# Designing an antibody against aconitate hydratase 2

The target is aconitate hydratase 2 from Gammaproteobacteria, possibly just one domain of it.

Target sequence: MLADYKQHSAERAEKGIPPKPLTAEQVAQLVKLLQSAVPEEGDLLLQLLTHHVPSGVDDAAKIKAEFLDHIAQQKADSPLITREEAVRLLGTMQGDITYSH

Starting antibody Fv: VH: EVQLQESGPSLVKPSQTLSLTCSVTGDSRRNGAWSWIRKFPGNKLEYMGYISFKGRTKYHPSLKSRISITRDTSKNQHYLQLSSVTTEDTATYYCANHLGSYWGEGTLVTVSA VL: DIVLTQSPATLSVTPGDSVSLSCRASQSVLAFIHWYQQKSHESPRLLIKYTNELMSGIPSRFSGSGSGTDFTLSINSVETEDFGMYFCQQTFYYPYTFGGGTKLEIK

This is the structural model for those sequences.
């Protein structure tokens, strides 16, 4: 996943365009990597989870939200994400999909 | 290649503190956290807790008041302290990486008067 | 805490038999089930992570399947070196928990 994503991101950067959002399958693999990732990859994994997951009702967003919600409720765990970070990221998702009023 | 080795006393008296060391050799940069697991008589395994590469700890709720996991990154060592032990703490203690792809050899600790 | 129930507790077989070991979770753990083998006087050895991901160096006669609450470790044509204890572990909910184990023994 990471090697393919890095290549994809580099190819798009050469054209001056952002990388494509992660698919649901990619987010599911991202969650697994966040549980077991080495330290030097941790910042990249957190950046991907934070900024590169589709918003709204996409299946990718659902996987991210369930993972973060379980960490925030102390039902699940990752050595790379604290409870406080999970709460903050969930708040960002609500801002991304909040109602326009 | 990562290798882990537990060390410490094999006999501890009730009410004392059990102290174990895990020494790690090889490329440890690929591991996000280091764990302690114990196996009781009767083949029951318990995940005791971990310390992450950032020094954050997470402990089994039943051990929270008695357990401390610490580290010395300059020595590539992680430490387990379990206070106020009873005979129910008799077990083989293992250190492992977080998802258990590498395990130490294990050390039997007997708690006996 | 998530309870993992392994069955049978003991499985007596002849080398060459194919077997399935069950692990049932008290609630869904998605695919966050891992399988370990432990032989006498040895440390646990990770065979399969995340339900069906075979670890490097583990023979292809081992495979895993399942989802949610019901998981299976399969051994196709058991060999003499396969006898020992098998444990499942879940890592989706904290605390991480292990099953009680299945002993695979020679008949």
């Amino acid at each position: 996943m990471l090697a393919d994503y890095k290549q994809h991101s580099a190819e798009r950067a050469e054209k001056g365009i952002p990388p494509k959002p992660l698919t649901a399958e990619q987010v599911a693999q991202l969650v697994k990597l966040l549980q077991s990732a080495v330290p030097e990859e941790g910042d990249l994994l957190l950046q991907l989870l934070t900024h590169h997951v589709p918003s709204g009702v996409d299946d990718a967003a659902k996987i991210k939200a369930e993972f973060l919600d379980h960490i925030a409720q102390q039902k699940a765990d990752s050595p790379l994400i604290t409870r406080e970070e999970a709460v903050r990221l969930l708040g960002t998702m609500q801002g991304d999909i909040t109602y326009s009023h | 290649e990562v290798q882990l080795q537990e060390s410490g006393p094999s006999l501890v008296k009730p009410s004392q503190t059990l102290s174990l060391t895990c020494s790690v050799t090889g490329d440890s940069r690929r591991n996000g956290a280091w764990s302690w697991i114990r196996k009781f008589p009767g083949n029951k395994l318990e995940y005791m807790g971990y310390i992450s590469f950032k020094g954050r700890t997470k402990y089994h709720p039943s051990l929270k008041s008695r357990i401390s996991i610490t580290r010395d990154t300059s020595k590539n060592q992680h430490y387990l302290q379990l206070s106020s032990v009873t005979t129910e703490d008799t077990a083989t203690y293992y250190c492992a990486n977080h998802l258990g792809s590498y395990w130490g050899e294990g050390t039997l600790v007997t708690v006996s008067a | 805490d998530i309870v993992l129930t392994q069955s049978p507790a003991t499985l007596s077989v002849t080398p060459g038999d194919s077997v399935s070991l069950s692990c049932r979770a008290s609630q869904s753990v998605l695919a966050f089930i891992h399988w370990y083998q432990q032989k006498s006087h040895e440390s646990p050895r990770l065979l399969i992570k995340y339900t069906n991901e075979l670890m490097s160096g583990i023979p292809s006669r081992f495979s895993g399947s399942g989802s949610g609450t019901d998981f299976t470790l399969s051994i196709n044509s058991v060999e003499t070196e396969d006898f020992g204890m098998y444990f499942c572990q879940q890592t989706f909910y904290y605390p991480y928990t292990f099953g009680g184990g299945t002993k695979l023994e020679i008949k």

The structures and binding outcomes here are all computed predictions, with no affinity measurements behind them.

## The heavy-chain loops and their light-chain neighbours

The first variant combines H:S52R, H:F53L, H:R56K and L:Y94R, and predicted binding is reduced. (H: and L: mark the antibody's heavy and light chains, each numbered sequentially; target residues have no prefix.) Neither this variant nor the starting design has a reliable modelled pose, so contacts cannot explain the result. The starting design remains the parent sequence, the best so far and the base for the next variant.

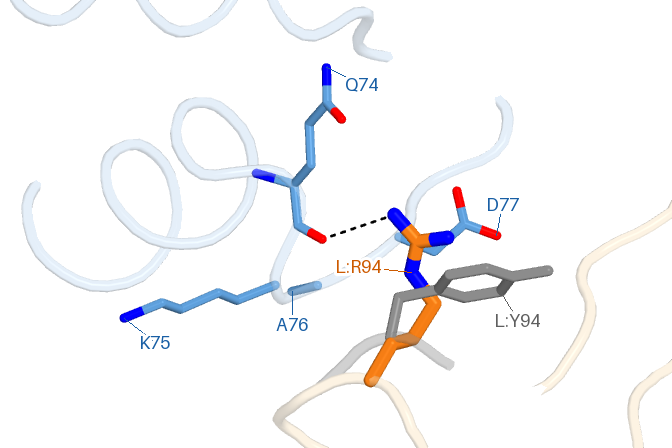
L:Y94R beside target residues Gln74 to Asp77, with the old side chain gray, the new one orange and the target blue. Throughout, dashed lines are the polar contacts of just the one model drawn; the description keeps to bonds found in a majority of the models.

With H:H98F, predicted binding is essentially unchanged. A more hydrophobic ring in CDR-H3 leaves the pose uncertain, and the parent sequence stays.

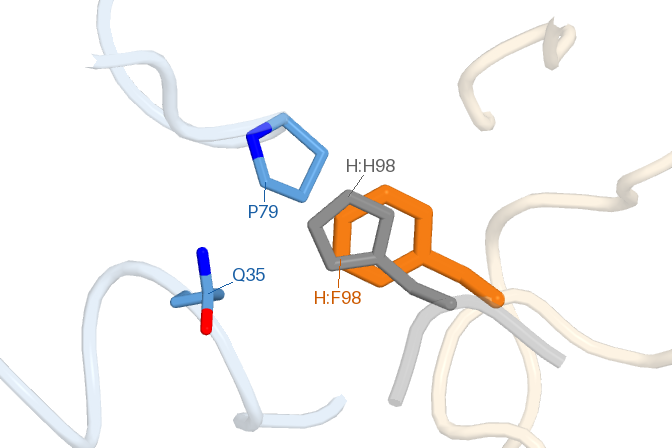
H:H98F with target residues Gln35 and Pro79.

Pairing H:R56H with H:L99N reduces predicted binding. CDR-H2 gives up a dependable positive charge and CDR-H3 a hydrophobic side chain, but without a settled pose the cause is unclear.

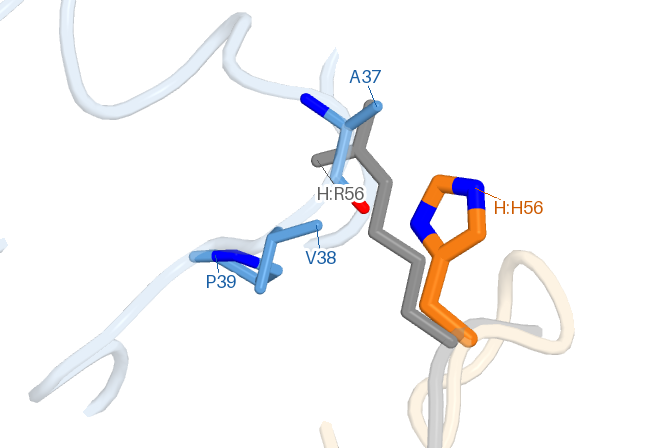
H:R56H near target residues Ala37, Val38 and Pro39, with the old binder overlaid on the new pose.

Next come H:Y50L and L:Y50S, and predicted binding is again reduced. Each chain loses an aromatic ring, though there are still no trustworthy contacts to interpret.

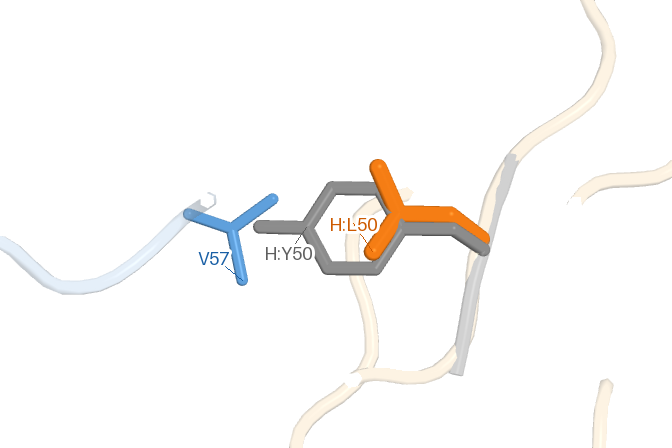
H:Y50L near target Val57, with the old binder overlaid on the new pose.

## CDR-L3 and the surfaces around His70 and Gln35

L:F92Y greatly improves predicted binding. The antibody now has a confident pose, in which L:Tyr92 rests against the target's helical His70 and hydrogen-bonds to it. Tyrosine adds only a hydroxyl to phenylalanine, so the likely advantage is a ring that can both pack against histidine and offer it a polar partner. This variant becomes the parent sequence.

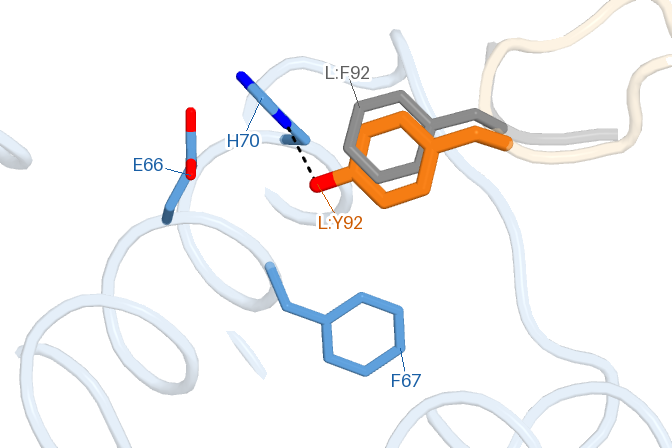
L:F92Y with target residues Glu66, Phe67 and His70.

When H:L99F, L:Y50H, L:T91V and L:Y92Q come together, predicted binding is sharply reduced. In the parent, H:Leu99 packs against Gln35 and Ser36, L:Tyr50 hydrogen-bonds to Gln35 and the Lys32 backbone, and L:Thr91 bonds to Gln35 through both side chain and backbone. Valine lacks threonine's hydroxyl, and glutamine removes the ring beside His70. The pose becomes uncertain, and no single replacement can be blamed.

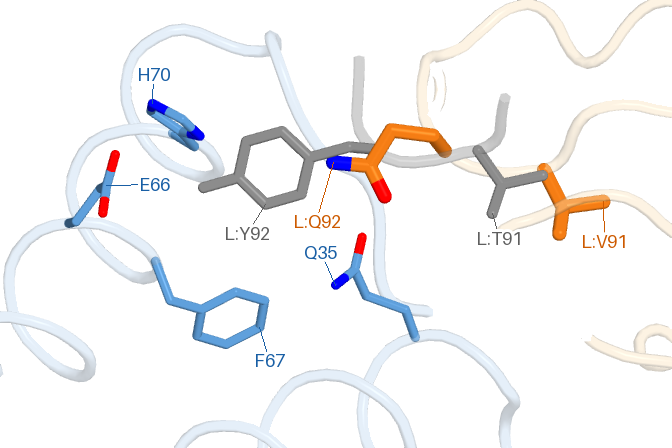
L:Y92Q and L:T91V with target residues Gln35, Glu66, Phe67 and His70.

The combination of H:R30A, H:G32N, H:L99T and L:F32Y also leaves predicted binding greatly reduced, with no reliable pose. Alanine cannot keep H:Arg30's salt bridge to Glu40, and threonine offers Gln35 and Ser36 less hydrophobic surface than leucine. Asparagine adds bulk where H:Gly32 grazes Ala37 and Pro39, while tyrosine alters the ring lying on Val31, Lys32 and Gln35. Any of these could contribute.

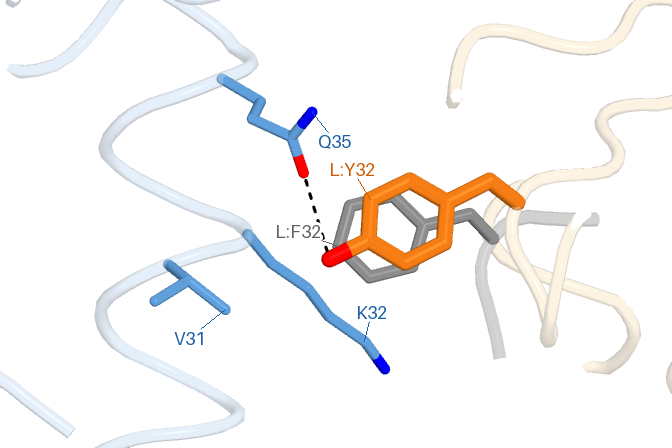
L:F32Y with target residues Val31, Lys32 and Gln35.

On its own, L:Y93K produces a large reduction in predicted binding. The parent's L:Tyr93 lies against Lys75 in a target loop, a sensible pairing because an aromatic face can shelter lysine's long side chain. The replacement removes that face and probably brings like charges together, which could explain why the pose is no longer defined.

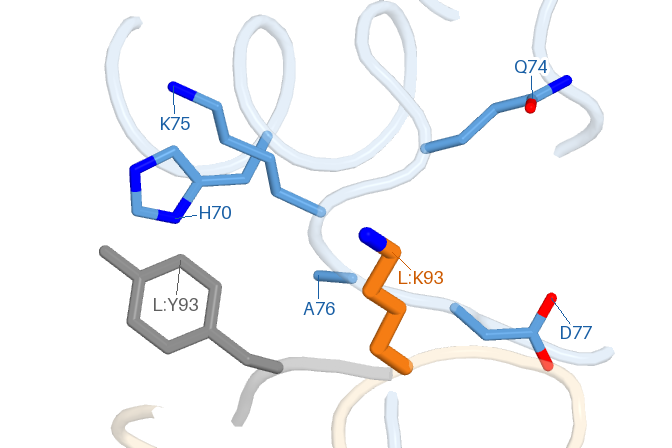
L:Y93K with target residues His70 and Gln74 to Asp77.

## CDR-L1 and the Lys32 helix

With L:A31D and L:F32W, predicted binding is greatly improved. L:Ala31 only brushes Lys32, whereas L:Asp31 forms a salt bridge with it, taking over from L:Glu53. L:Trp32 covers Val31, Lys32 and Gln35 as phenylalanine did, but with a broader ring. Elsewhere, H:Arg56 gains a salt bridge to Asp77 and L:Tyr94 packs against Ala76. An acid beside a large aromatic plausibly suits both the charged tip and the hydrocarbon stem of Lys32, although their contributions are not separated. Both enter the parent sequence.

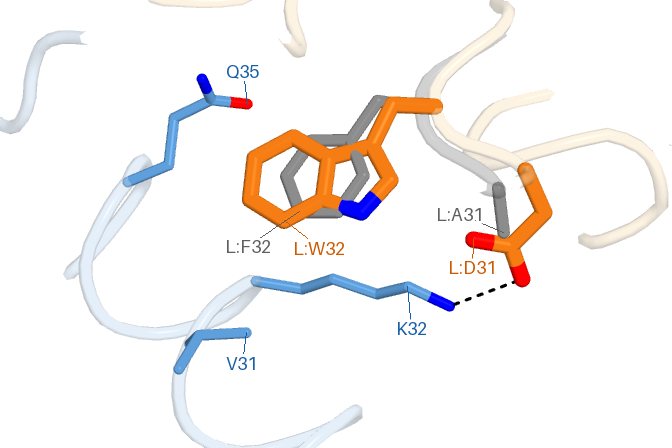
L:F32W and L:A31D with target residues Val31, Lys32 and Gln35.

## The loop around Asp77

Introducing H:A33N, H:K58R, H:H98Y and L:Y94W improves predicted binding. Where H:Lys58 merely packs against Asp77, H:Arg58 forms a salt bridge in place of H:Arg56's and hydrogen-bonds to the backbone of Gln74 and Ala76. H:Tyr98 keeps histidine's contact with Pro79, reaches Gln35 and hydrogen-bonds to Asp77. H:Asn33 touches Pro79 as alanine did. L:Trp94 retains a backbone bond to Lys75 but loses the packing on Ala76 and Asp77, and L:Tyr96 gains a bond to the Asp77 backbone.

The richer polar network around this loop may explain the gain, but the credit belongs to the group. All four replacements are carried forward.

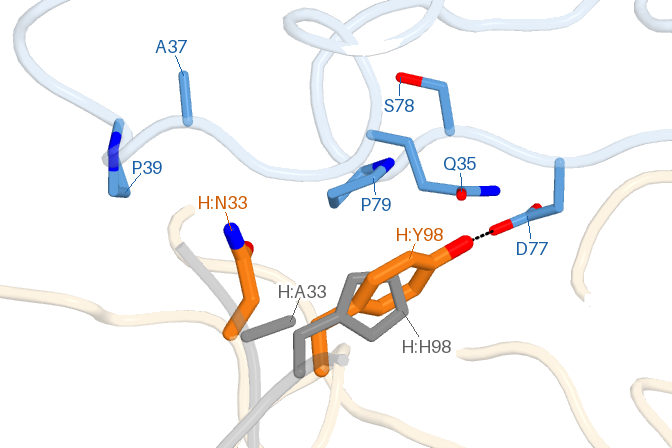
H:H98Y and H:A33N with target residues Gln35, Ala37, Pro39 and Asp77 to Pro79.

H:R58L leaves predicted binding about the same. Leucine still packs against Asp77 but cannot make arginine's salt bridge or hydrogen bonds. Neighbours appear to compensate: H:Arg56 releases the Pro79 backbone and pairs with Asp77 again, while H:Tyr98 bonds to the Asp77 backbone. This suggests that Asp77 can take its positive partner from either position. The parent keeps H:Arg58.

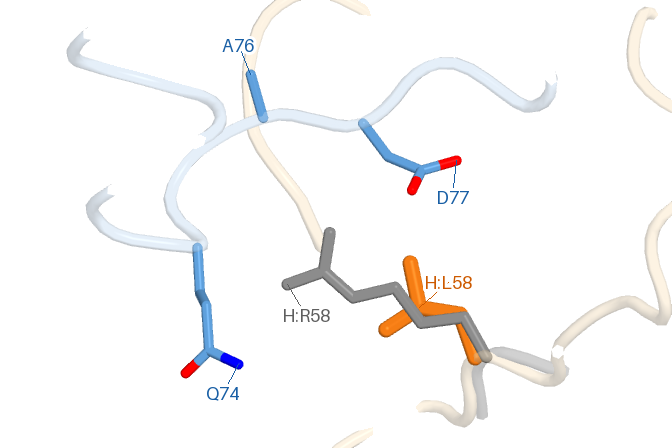
H:R58L with target residues Gln74, Ala76 and Asp77.

For H:N33I with H:R56F, predicted binding is strongly reduced and the pose becomes unreliable. In the parent, H:Asn33 touches Pro79, while H:Arg56 hydrogen-bonds to that proline's backbone and packs against Thr82. Phenylalanine cannot donate that bond, and branched isoleucine may fit poorly beside the proline. Either could be responsible.

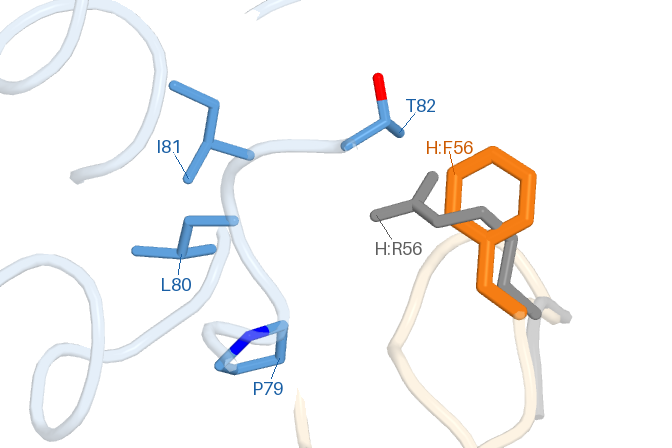
H:R56F near target residues Pro79 to Thr82, with the variant overlaid on the parent's pose.

## Gln35 and the surrounding aromatic rings

L:Y50K and L:T91S together bring a large reduction in predicted binding, again without a dependable pose. Both original residues hydrogen-bond to Gln35, and L:Tyr50 also lies across Lys32 and Ser36. Serine keeps a hydroxyl but loses the methyl group that may help orient it. Lysine removes the ring and would place a positive charge near Lys32. That repulsion is a plausible cause, though this variant does not isolate it.

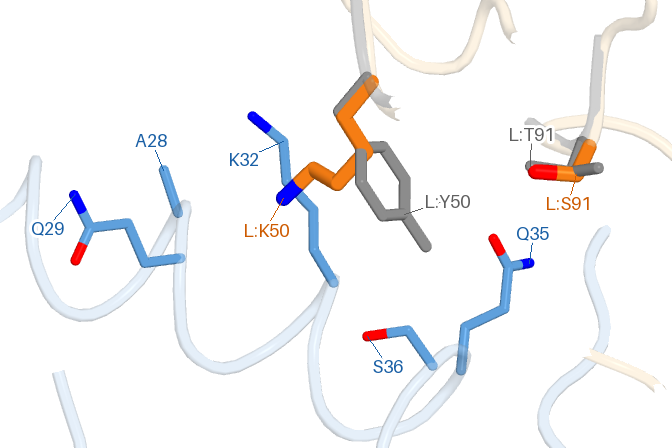
L:Y50K and L:T91S near target residues Lys32, Gln35 and Ser36, with the variant overlaid on the parent's pose.

After L:Y96K, predicted binding is roughly unchanged. Tyrosine's hydrogen bonds to Gln35 and the Asp77 backbone disappear, lysine finds no lasting partner, and H:Leu99 loses its packing. Meanwhile, L:Tyr92 picks up Ala76 and a backbone bond to Asp77, and H:Asn31 settles against Pro39. These shifts may offset the losses. The parent sequence is retained.

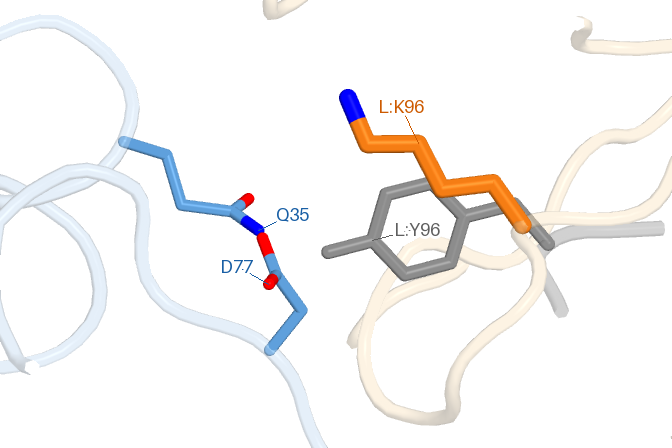
L:Y96K with target residues Gln35 and Asp77.

A variant carrying H:N31G, H:G32I, H:Y98D and L:Y50F has reduced predicted binding. H:Gly31 stays peripheral, like the asparagine before it, but H:Ile32 gains packing against Ala37, Val38, Pro79 and Leu80. Against that, H:Asp98 keeps none of tyrosine's contacts, and its charge is a poor match for Asp77. L:Phe50 still touches Lys32 but loses the hydrogen bonds, and H:Arg58 lets go of the loop backbone. The added hydrophobic contact apparently cannot make up for these losses.

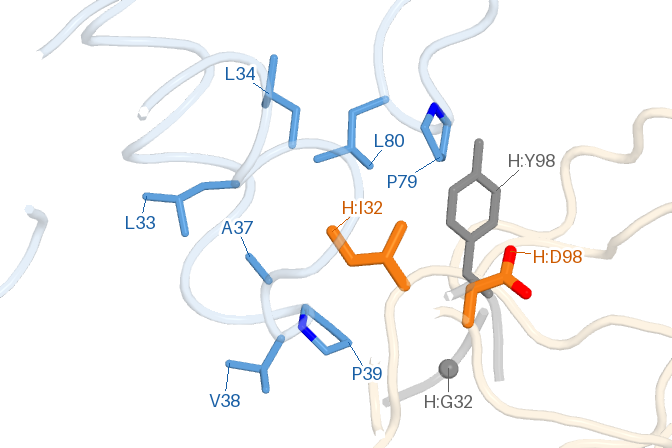
H:G32I and H:Y98D near target residues Ala37 to Pro39, Pro79 and Leu80, with the old binder overlaid on the new pose.

Predicted binding is much reduced by H:R58Y with L:Y50F, and no clear pose remains. The pair removes both the charge beside Asp77 and the hydroxyl serving Gln35 and the Lys32 backbone. Leucine is tolerated at H:58, so the missing charge alone is an unlikely explanation. Tyrosine's bulk, the lost L:Tyr50 hydroxyl, or both may matter.

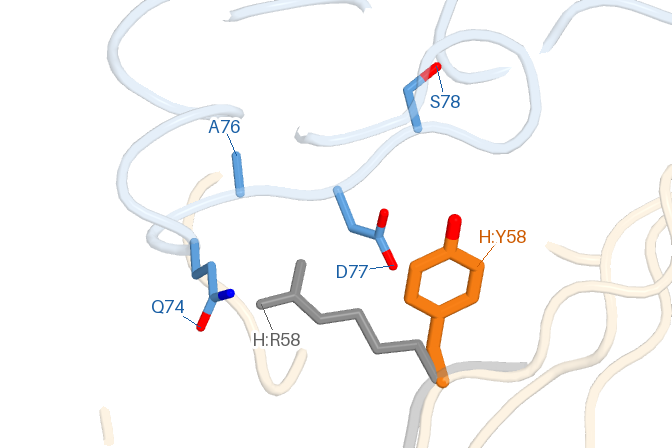
H:R58Y with target residues Gln74, Ala76, Asp77 and Ser78.

L:W32Y makes no appreciable difference to predicted binding. The smaller ring loses Val31 but still packs against Lys32 and Gln35, suggesting that an aromatic over those residues is sufficient here. The parent keeps tryptophan.

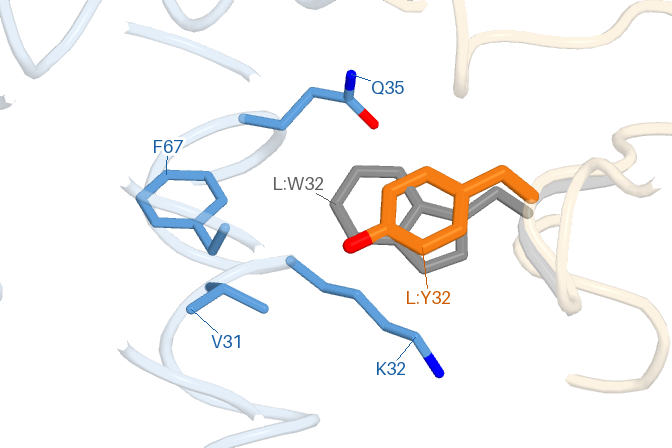
L:W32Y with target residues Val31, Lys32, Gln35 and Phe67.

With H:Y98L and L:W94E, predicted binding is effectively unchanged. H:Leu98 packs against Ser36 instead of reaching Gln35, Pro79 and Asp77. L:Glu94 preserves the backbone bond to Lys75 and adds packing on Lys75 and Ala76, but sits close to the like-charged Asp77. H:Asn33 gains a bond to the Ala37 backbone and H:Ser52 touches Pro79, while H:Arg56 loses its bond to Pro79. The gains and losses seem to balance, and neither replacement is kept.

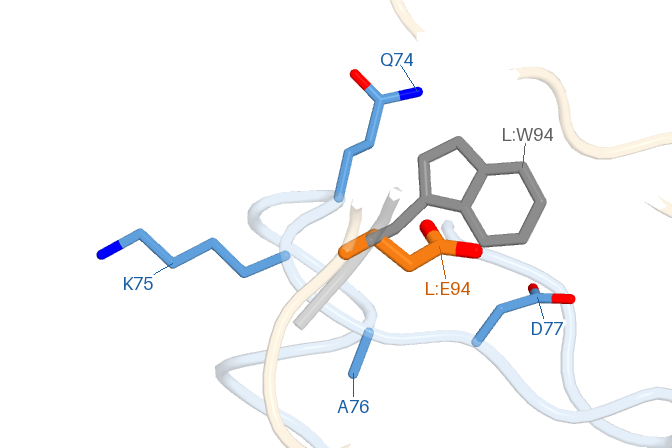
L:W94E with target residues Gln74 to Asp77.

## The complete interface

The best design overall carries H:A33N, H:K58R, H:H98Y, L:A31D, L:F32W, L:F92Y and L:Y94W. Its modelled interface is confident, and predicted binding is greatly improved over the start.

Final sequence: VH: EVQLQESGPSLVKPSQTLSLTCSVTGDSRRNGNWSWIRKFPGNKLEYMGYISFKGRTRYHPSLKSRISITRDTSKNQHYLQLSSVTTEDTATYYCANYLGSYWGEGTLVTVSA VL: DIVLTQSPATLSVTPGDSVSLSCRASQSVLDWIHWYQQKSHESPRLLIKYTNELMSGIPSRFSGSGSGTDFTLSINSVETEDFGMYFCQQTYYWPYTFGGGTKLEIK

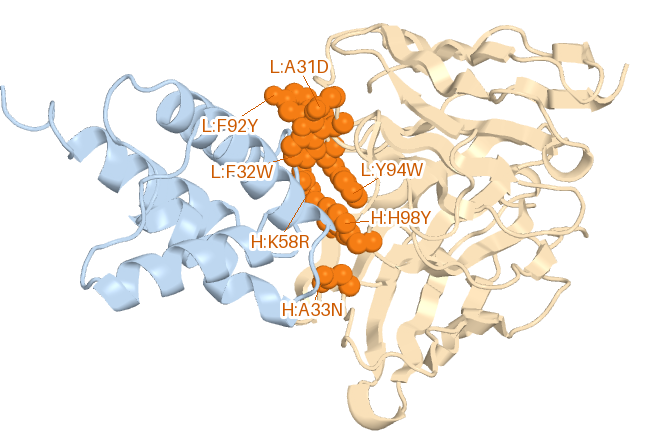
The final complex, with the target pale blue, the binder pale orange and side chains that differ from the start shown as orange spheres.

## What this target wants from a binder

On the Lys32 and Gln35 helix, the predictions favor aromatic cover and polar partners: an acid at L:31, tryptophan or tyrosine at L:32, tyrosine at L:50, threonine at L:91 and leucine at H:99. Every variant altering one of the last three has reduced predicted binding, although each carries other replacements too.

The clearest single-position evidence supports tyrosines at L:92 and L:93, beside His70 and Lys75. In the final model, L:Tyr92 packs against His70 without its earlier hydrogen bond, so that bond may not be the whole explanation.

Along the Asp77 loop, the predictions favor keeping H:Arg56 and giving Asp77 an arginine partner from there or H:58. H:Tyr50 and H:Tyr98 add hydrogen bonds to Asp77 and packing on Pro79. Nearby, H:Phe53 covers Pro39 and Leu80, and H:Arg29 pairs with Glu41. Positions H:58, H:98, L:94 and L:96 tolerate some substitutions, apparently because neighbouring contacts rearrange.

The predictions argue against lysine at L:93 and, less directly, against lysine at L:50, aspartate at H:98 or trading the hydrogen bonds around Gln35 for hydrophobic contact elsewhere.